Editing a minibinder against an S1 motif protein

The target is an S1 motif domain-containing protein from a Paracoccaceae bacterium, or possibly one domain of it: MDKNLKLICSQKQATTQIGFTSSEFQDSLDGEFKDSVNEMAIEKIKKDIEGRCIGSGYVVPNTVKLVERGSISFPHEALQLHYSIKVVYEYTLCNPNPGVVLNCKVVTKNQIGILGRLNSDISPLVILIPRDLCDKKEKLNLLDNCNKGDQISVVVVAKKFEQNDKKITVIAELE

The starting design is a 75-residue minibinder: MEIEQLIYNFGDTRVIFEGDLRPFRRRSRRDSRRSRRRYIKRILRLFIQLLRMLREEVGEDYNVRSLVELLRELQ

Modelled complex:
């Protein structure tokens, strides 16, 4: 894992109920039962959360793993043709804290500020470095001398994200 | 380090802002709350300004509506 991602990522666990139709459940039994049910449960979770923000941060793609699978439940309210299983799963969550120092690449610059991103293939952050936060002349000179493609060191000041956002938006300042 | 988290709920959408309040910590408690609000408003305006710039310059569209609504609520 990239060094910057290690600074802002952590392992998380969660529990949820996964619903299956009778048709989906029967299809899983026709294969190797344990692997087919596990694969189906993980694919449903991945489709729901990977590569986007949830309430606690950004879920890194391809990190959802099954930890435990519980008993099948049948809802008592019954005209139900649905099965439900309790699933414990783990994933890698990206959530940069204010104060963290990151090395990023300058994507573009204009008179308002710098847009940066991490150098990894997984780029969970939109990094915004506003000129108006530079309160010292040396910081302004550093900002004014940056060019597209440069590597710069920044300190996270604030972050913003919503559920289902594709990235976390970060305000940062030059270190 | 003083970190403030603001969580706003808009139907099924949750907006989370989290920021460092260190620049405003030196004042009295009443003045600290006013200074904190002013700082948060400043950071929110910077988010809005810069995200609008991204739409114009890079062609990526970032929704600023929730930030505008949050800024209005902090009046």
């Amino acid at each position: 894992m990239d060094k910057n991602l290690k600074l802002i990522c952590s392992q998380k666990q969660a529990t949820t109920q996964i619903g299956f139709t009778s048709s989906e459940f029967q299809d899983s039994l026709d294969g190797e039962f344990k692997d087919s049910v596990n694969e189906m449960a993980i694919e449903k979770i991945k489709k729901d959360i990977e590569g986007r923000c949830i309430g606690s941060g950004y879920v890194v793609p391809n990190t959802v793993k099954l930890v435990e699978r519980g008993s099948i439940s049948f809802p008592h309210e019954a005209l139900q043709l649905h099965y439900s299983i309790k699933v414990v799963y783990e994933y890698t969550l990206c959530n940069p804290n204010p104060g963290v120092v990151l090395n990023c690449k300058v994507v573009t610059k204009n008179q308002i500020g710098i847009l940066g991103r991490l150098n990894s293939d997984i780029s969970p952050l939109v990094i915004l470095i506003p000129r108006d936060l530079c309160d010292k002349k040396e910081k302004l000179n550093l900002l004014d001398n940056c060019n597209k493609g440069d590597q710069i060191s920044v300190v996270v000041v604030a972050k913003k994200f919503e559920q289902n956002d594709k990235k976390i938006t970060v305000i940062a300042e030059l270190e | 380090m003083e970190i403030e988290q603001l969580i706003y709920n808009f139907g099924d959408t949750r907006v989370i802002f989290e920021g460092d309040l260190r620049p405003f910590r030196r004042r009295s408690r009443r003045d600290s709350r006013r200074s904190r609000r002013r700082y948060i408003k400043r950071i929110l305006r910077l988010f809005i300004q810069l995200l609008r710039m991204l739409r114009e310059e890079v062609g990526e569209d970032y929704n600023v509506r929730s930030l505008v609504e949050l800024l209005r609520e902090l009046q």

The site has two parts. The binder's second strand pairs with a target strand running from Val157 to Phe161, while its second helix lies across a largely hydrophobic target surface that includes Ile112, Leu115, Leu128, Pro130, Leu133 and Ile171. All structures and binding effects here are calculated, and only experiments could confirm them.

Each round edits binder residues in the parent, meaning the best design so far, and is compared with that parent.

1. Q: What happens with isoleucine in place of Leu46, threonine in place of Met53 and isoleucine in place of Leu67? A: The predicted effect is negative. On the second helix, position 46 keeps target Pro130 but loses Leu133, and position 53 keeps Ile112 but loses Asn110. Position 67, on the third helix, still meets target Lys160. Reduced reach may be the cost, and the starting design remains the parent.

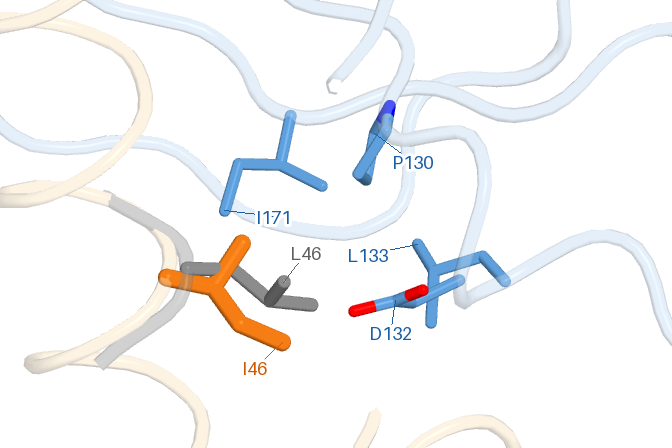
Isoleucine in place of Leu46 near target Pro130, Asp132, Leu133 and Ile171, with the old side chain gray, the new one orange and target residues blue. These views use one predicted model apiece and draw its polar contacts as dashes; a bond that most other predictions lack is treated as absent in the text.

2. Q: What about tyrosine in place of Leu46? A: The calculation favors it. Leucine touches target Pro130 and Leu133, and tyrosine adds Asp132 and Ile171. A broad ring with a polar tip plausibly suits this spot, where hydrophobic surface borders a charged residue. Tyr46 is carried forward.

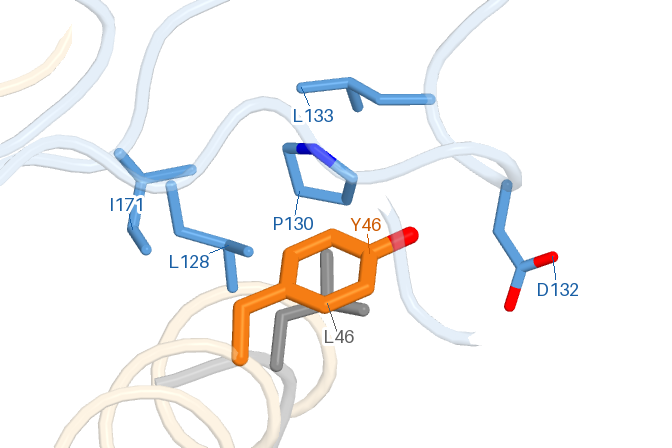
Tyrosine in place of Leu46, with target Pro130, Asp132, Leu133 and Ile171.

3. Q: How does the design fare with valine in place of Phe17, leucine in place of Phe47, isoleucine in place of Leu51 and tryptophan in place of Leu54? A: The predicted effect is strongly negative. In the parent, Phe17 meets target Ala158, Phe47 spans two target strands, Leu51 grazes Thr169 and Leu54 rests on Val126. The variant cannot be placed reliably on the target, so contacts cannot identify the culprit. The parent stays.

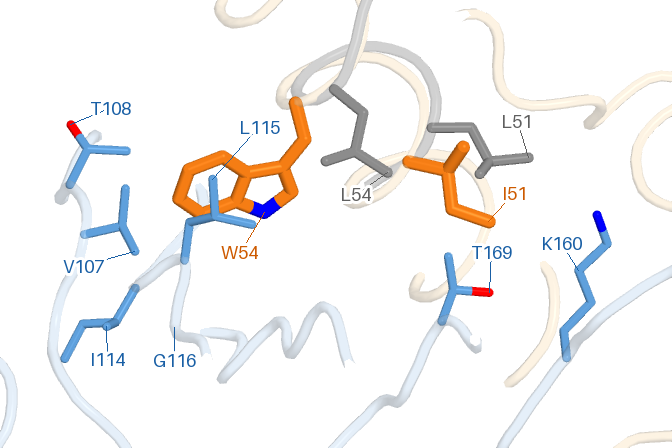
Tryptophan in place of Leu54 and isoleucine in place of Leu51, laid onto the parent's pose near target Leu115, Lys160 and Thr169.

4. Q: What follows from valine in place of Gly19, arginine in place of Lys41, alanine in place of Leu50 and arginine in place of Tyr62? A: This set is favored by the calculation. Val19 gives the pairing strand a side chain against target Ala158, where glycine offered none. Ala50 keeps target Leu128 but gives up Thr169. Loop residue 62 trades Asp165 for light contact around Lys167, and position 41 stays off the interface. The credit cannot be divided, and all four enter the parent.

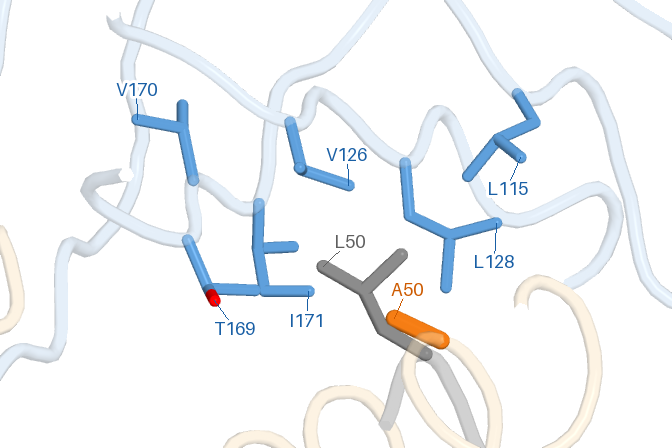
Alanine in place of Leu50, with target Val126, Leu128 and Thr169.

5. Q: And proline in place of Ile16, isoleucine in place of Val19 and tyrosine in place of Val58? A: The calculation disfavors them, and the parent is kept. Ile19 still meets target Ala158, and position 58 remains peripheral. Pro16 touches target Phe161 but loses the backbone hydrogen bond to it. Proline has no amide hydrogen to donate, making weaker strand pairing the likely cause.

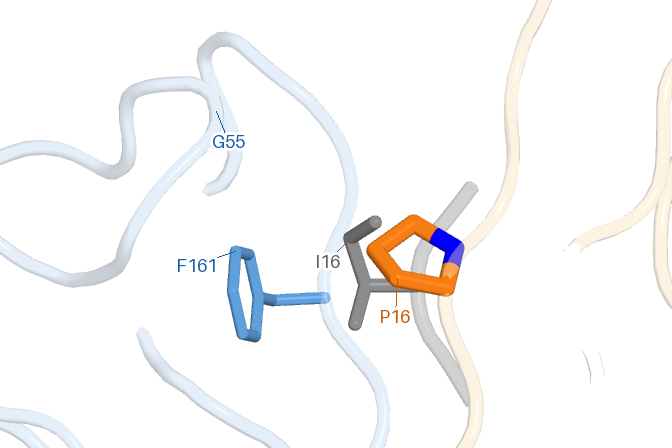
Proline in place of Ile16, with target Gly55 and Phe161.

6. Q: What comes of arginine in place of Phe17, serine in place of Pro23 and methionine in place of Ile43? A: The predicted effect is negative and large, so none is kept. Phe17 lies against target Lys160, whereas arginine finds no lasting partner, perhaps because the two positive charges repel. Ser23 loses a faint contact with target Glu173, and position 43 touches only lightly before and after.

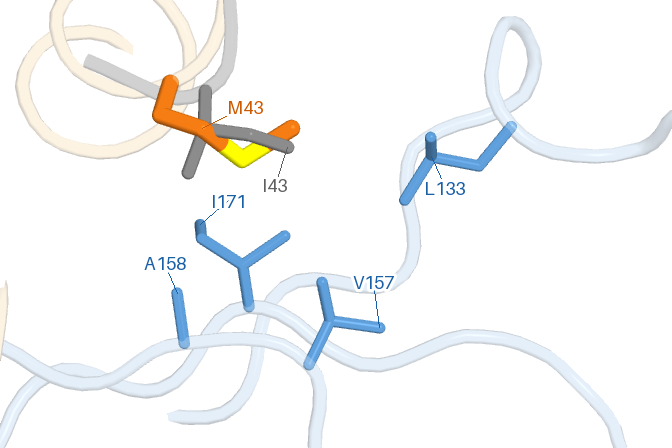
Methionine in place of Ile43, with target Leu133, Val157, Ala158 and Ile171.

7. Q: What does arginine in place of Thr13 do by itself? A: It is disfavored by the calculation. Simple contact between this strand position and target Glu162 becomes a salt bridge, but binder Tyr46 shifts from target Asp132 and Leu133 toward Ile112. The local contacts do not explain the result, and the parent is unchanged.

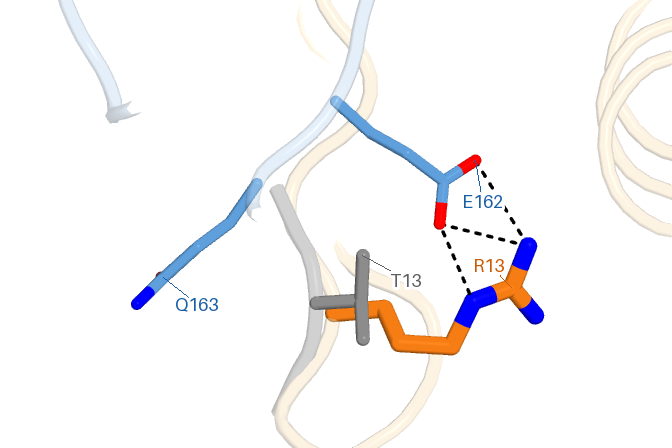
Arginine in place of Thr13, with target Glu162 and Gln163.

8. Q: How do serine in place of Leu51, serine in place of Met53 and isoleucine in place of Leu54 fare? A: Their predicted effect is negative. Ser51 loses a slight contact with target Thr169, Ser53 only brushes Asn110 and Leu115 where methionine sat firmly, and Ile54 keeps Val126 but loses Leu115. Thinner hydrophobic cover is a reasonable explanation. The parent stands.

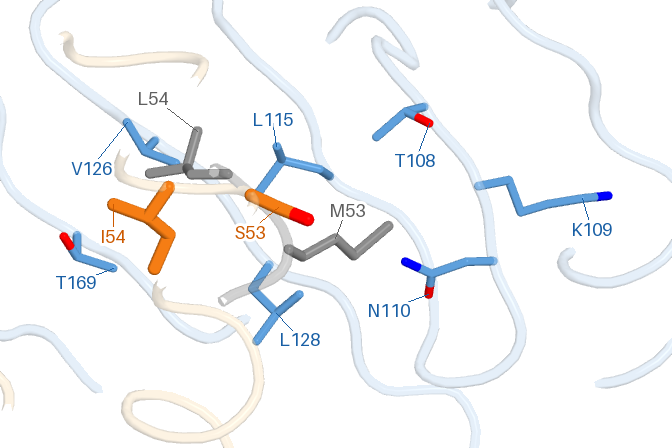
Serine in place of Met53 and isoleucine in place of Leu54, with target Asn110, Leu115 and Val126.

9. Q: What about histidine in place of Tyr39, serine in place of Tyr46 and leucine in place of Glu57? A: The calculation strongly disfavors the trio. His39 loses a light touch on target Val157, and Leu57 still meets Thr108. Ser46 keeps target Pro130 and Leu133 and hydrogen-bonds to Asp132, but no longer reaches Ile171. One polar bond may be poor compensation for a ring, though that edit is not isolated. All three are dropped.

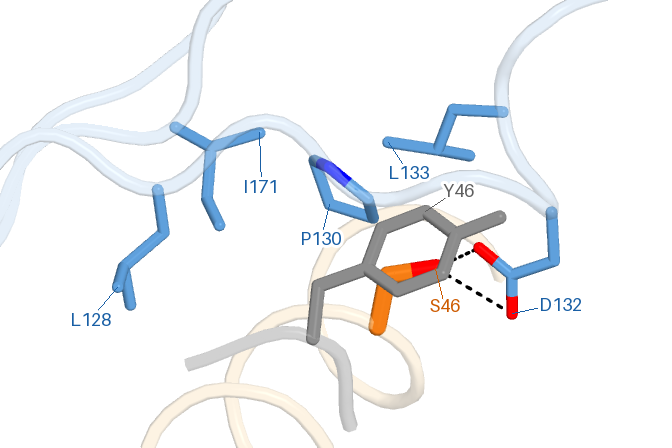
Serine in place of Tyr46, with target Pro130, Asp132, Leu133 and Ile171.

10. Q: What happens with isoleucine in place of Phe47 alone? A: The predicted effect is negative, leaving the parent as it is. Phenylalanine bridges target Ala158 through Lys160 and Thr169 through Ile171, while isoleucine here retains only Ile171. With these neighbors, the smaller side chain appears to leave the space underfilled.

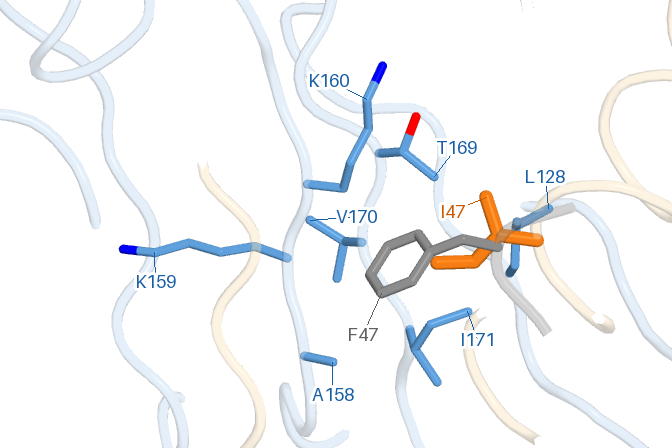
Isoleucine in place of Phe47, with target Ala158 through Lys160 and Thr169 through Ile171.

11. Q: What results from glycine in place of Tyr8, glycine in place of Asp12, alanine in place of Gln49 and aspartate in place of Leu51? A: The calculation disfavors this set, and it is discarded. Positions 8 and 12 have no stable target partner either way, Ala49 keeps target Ile112, and Asp51 remains marginal near Thr169. Contacts explain little here. Added flexibility or a charge beside hydrophobic residues might unsettle the binder's own fold.

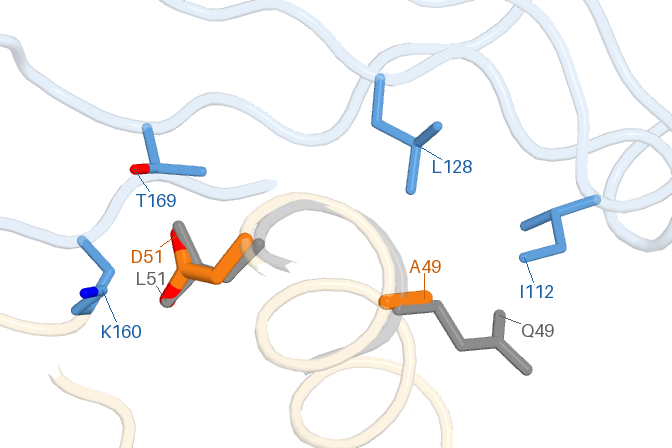
Alanine in place of Gln49 and aspartate in place of Leu51, with target Ile112, Lys160 and Thr169.

12. Q: How about tryptophan in place of Leu67? A: Its predicted effect is negative. The larger side chain keeps target Lys160 and adds Thr169, so lost contact is not the reason. A bulky ring may fit poorly beside these polar residues. The parent carries on.

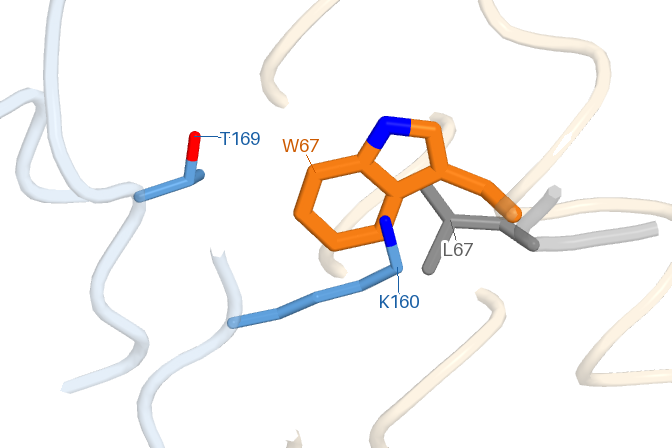
Tryptophan in place of Leu67, with target Lys160 and Thr169.

13. Q: What follows from glutamate in place of Arg14, serine in place of Leu51 and lysine in place of Leu54? A: They are heavily disfavored by the calculation. Glu14 brings negative charge near target Glu162, where arginine made light contact, and Ser51 again loses Thr169. Lys54 keeps target Val126 but loses Leu115, putting a charge on hydrophobic surface. Any of these could contribute, and none is retained.

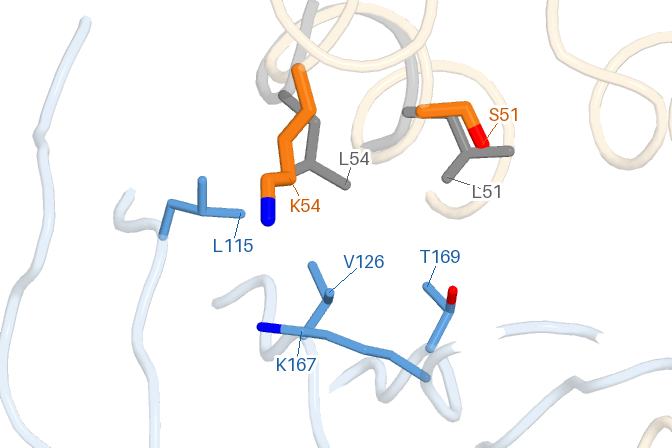
Lysine in place of Leu54 and serine in place of Leu51, with target Leu115, Val126, Lys167 and Thr169.

14. Q: What does asparagine in place of Asp20 do? A: The predicted effect is negative, and aspartate stays. Both residues touch target Pro98 and Val157 and make the same backbone hydrogen bond to Val157. The lost negative charge may matter, but these contacts do not show why.

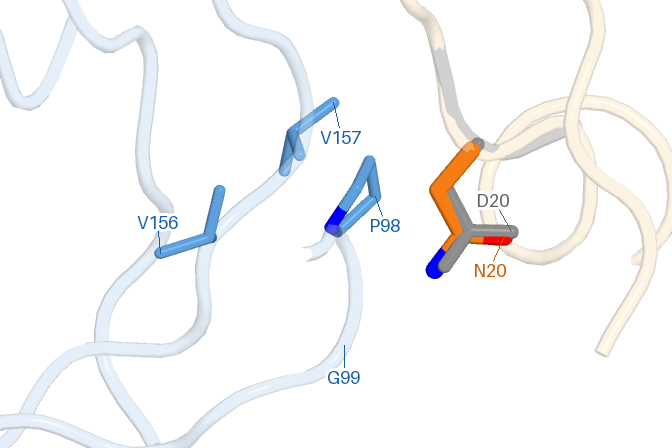
Asparagine in place of Asp20, with target Pro98, Gly99, Val156 and Val157.

15. Q: What happens with arginine in place of Thr13, isoleucine in place of Phe47 and threonine in place of Leu67 together? A: The combination is favored by the calculation and becomes the parent. Arg13 forms its salt bridge with target Glu162. Ile47 covers less than phenylalanine but now reaches target Lys160 and Thr169 as well as Ile171. Thr67 replaces nonpolar contact with a hydrogen bond to Lys160. The first two edits each lose alone, so either Thr67 outweighs them or the edits cooperate.

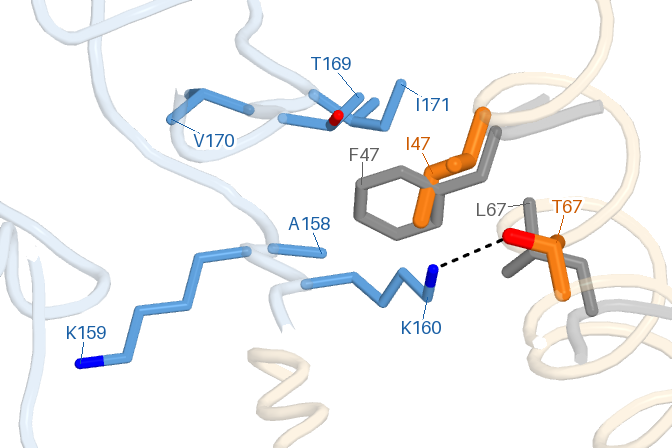
Isoleucine in place of Phe47 and threonine in place of Leu67, with target Lys160, Thr169 and Ile171.

16. Q: How do aspartate in place of Glu18, glycine in place of Arg27 and arginine in place of Glu60 fare? A: The predicted effect is negative, so the parent holds. Asp18 preserves the backbone bond and salt bridge to target Lys159. Gly27, on the first helix, loses both packing and a hydrogen bond with target Leu133, while loop residue Arg60 gives up the salt bridge to Lys167. These two losses are the likelier causes.

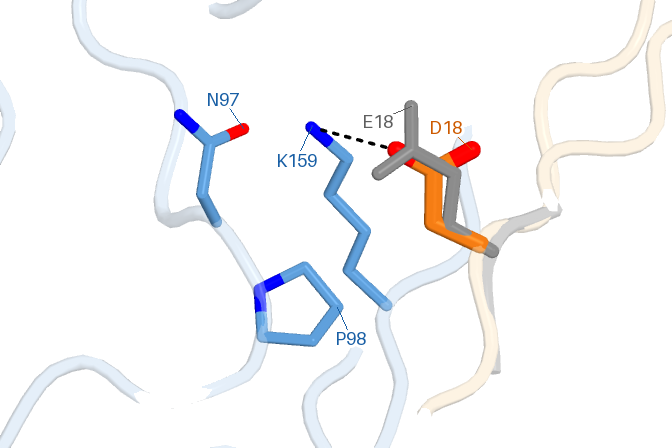
Aspartate in place of Glu18, with target Asn97, Pro98 and Lys159.

The best design comes from round 15, and the calculation strongly favors it over the start, with a confidently modelled interface: MEIEQLIYNFGDRRVIFEVDLRPFRRRSRRDSRRSRRRYIRRILRYIIQALRMLREEVGEDRNVRSTVELLRELQ

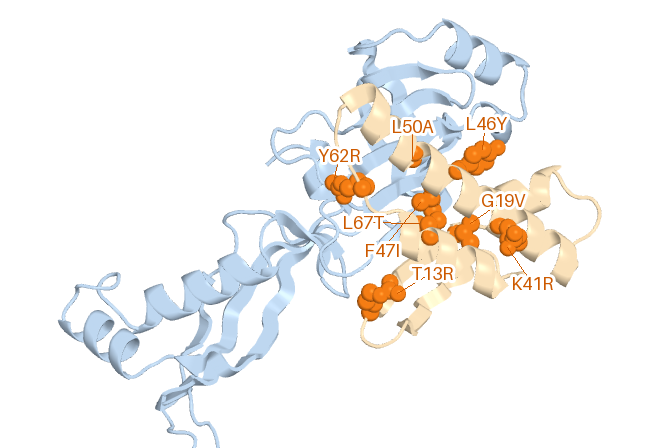
The final complex, with the target pale blue, the binder pale orange and side chains that differ from the start as orange spheres.

The predictions favor a binder that pairs residues 16, 18 and 20 with the backbone of target Phe161, Lys159 and Val157. Along that strand, the preferred design has phenylalanine at 17, valine at 19 and acidic residues at 18 and 20.

On the second helix, the clearest preference is tyrosine at 46, over target Pro130, Leu133 and Ile171. Hydrophobic side chains at 47, 53 and 54 cover the neighboring surface, and alanine suffices at 50. Isoleucine at 47 is favored only in company with Arg13 and Thr67. Around the rim, the model pairs polar partners: binder Arg13 with target Glu162, Arg26 with Asp135 and Glu173, Glu60 with Lys167, and Thr67 with Lys160.

The calculation disfavors tryptophan at 67 and asparagine at 20. On the weaker evidence of grouped edits, it also argues against proline in the pairing strand, charges at 17 or 54, serine at 46 or 53, and removing the contacts made by Arg27 and Glu60.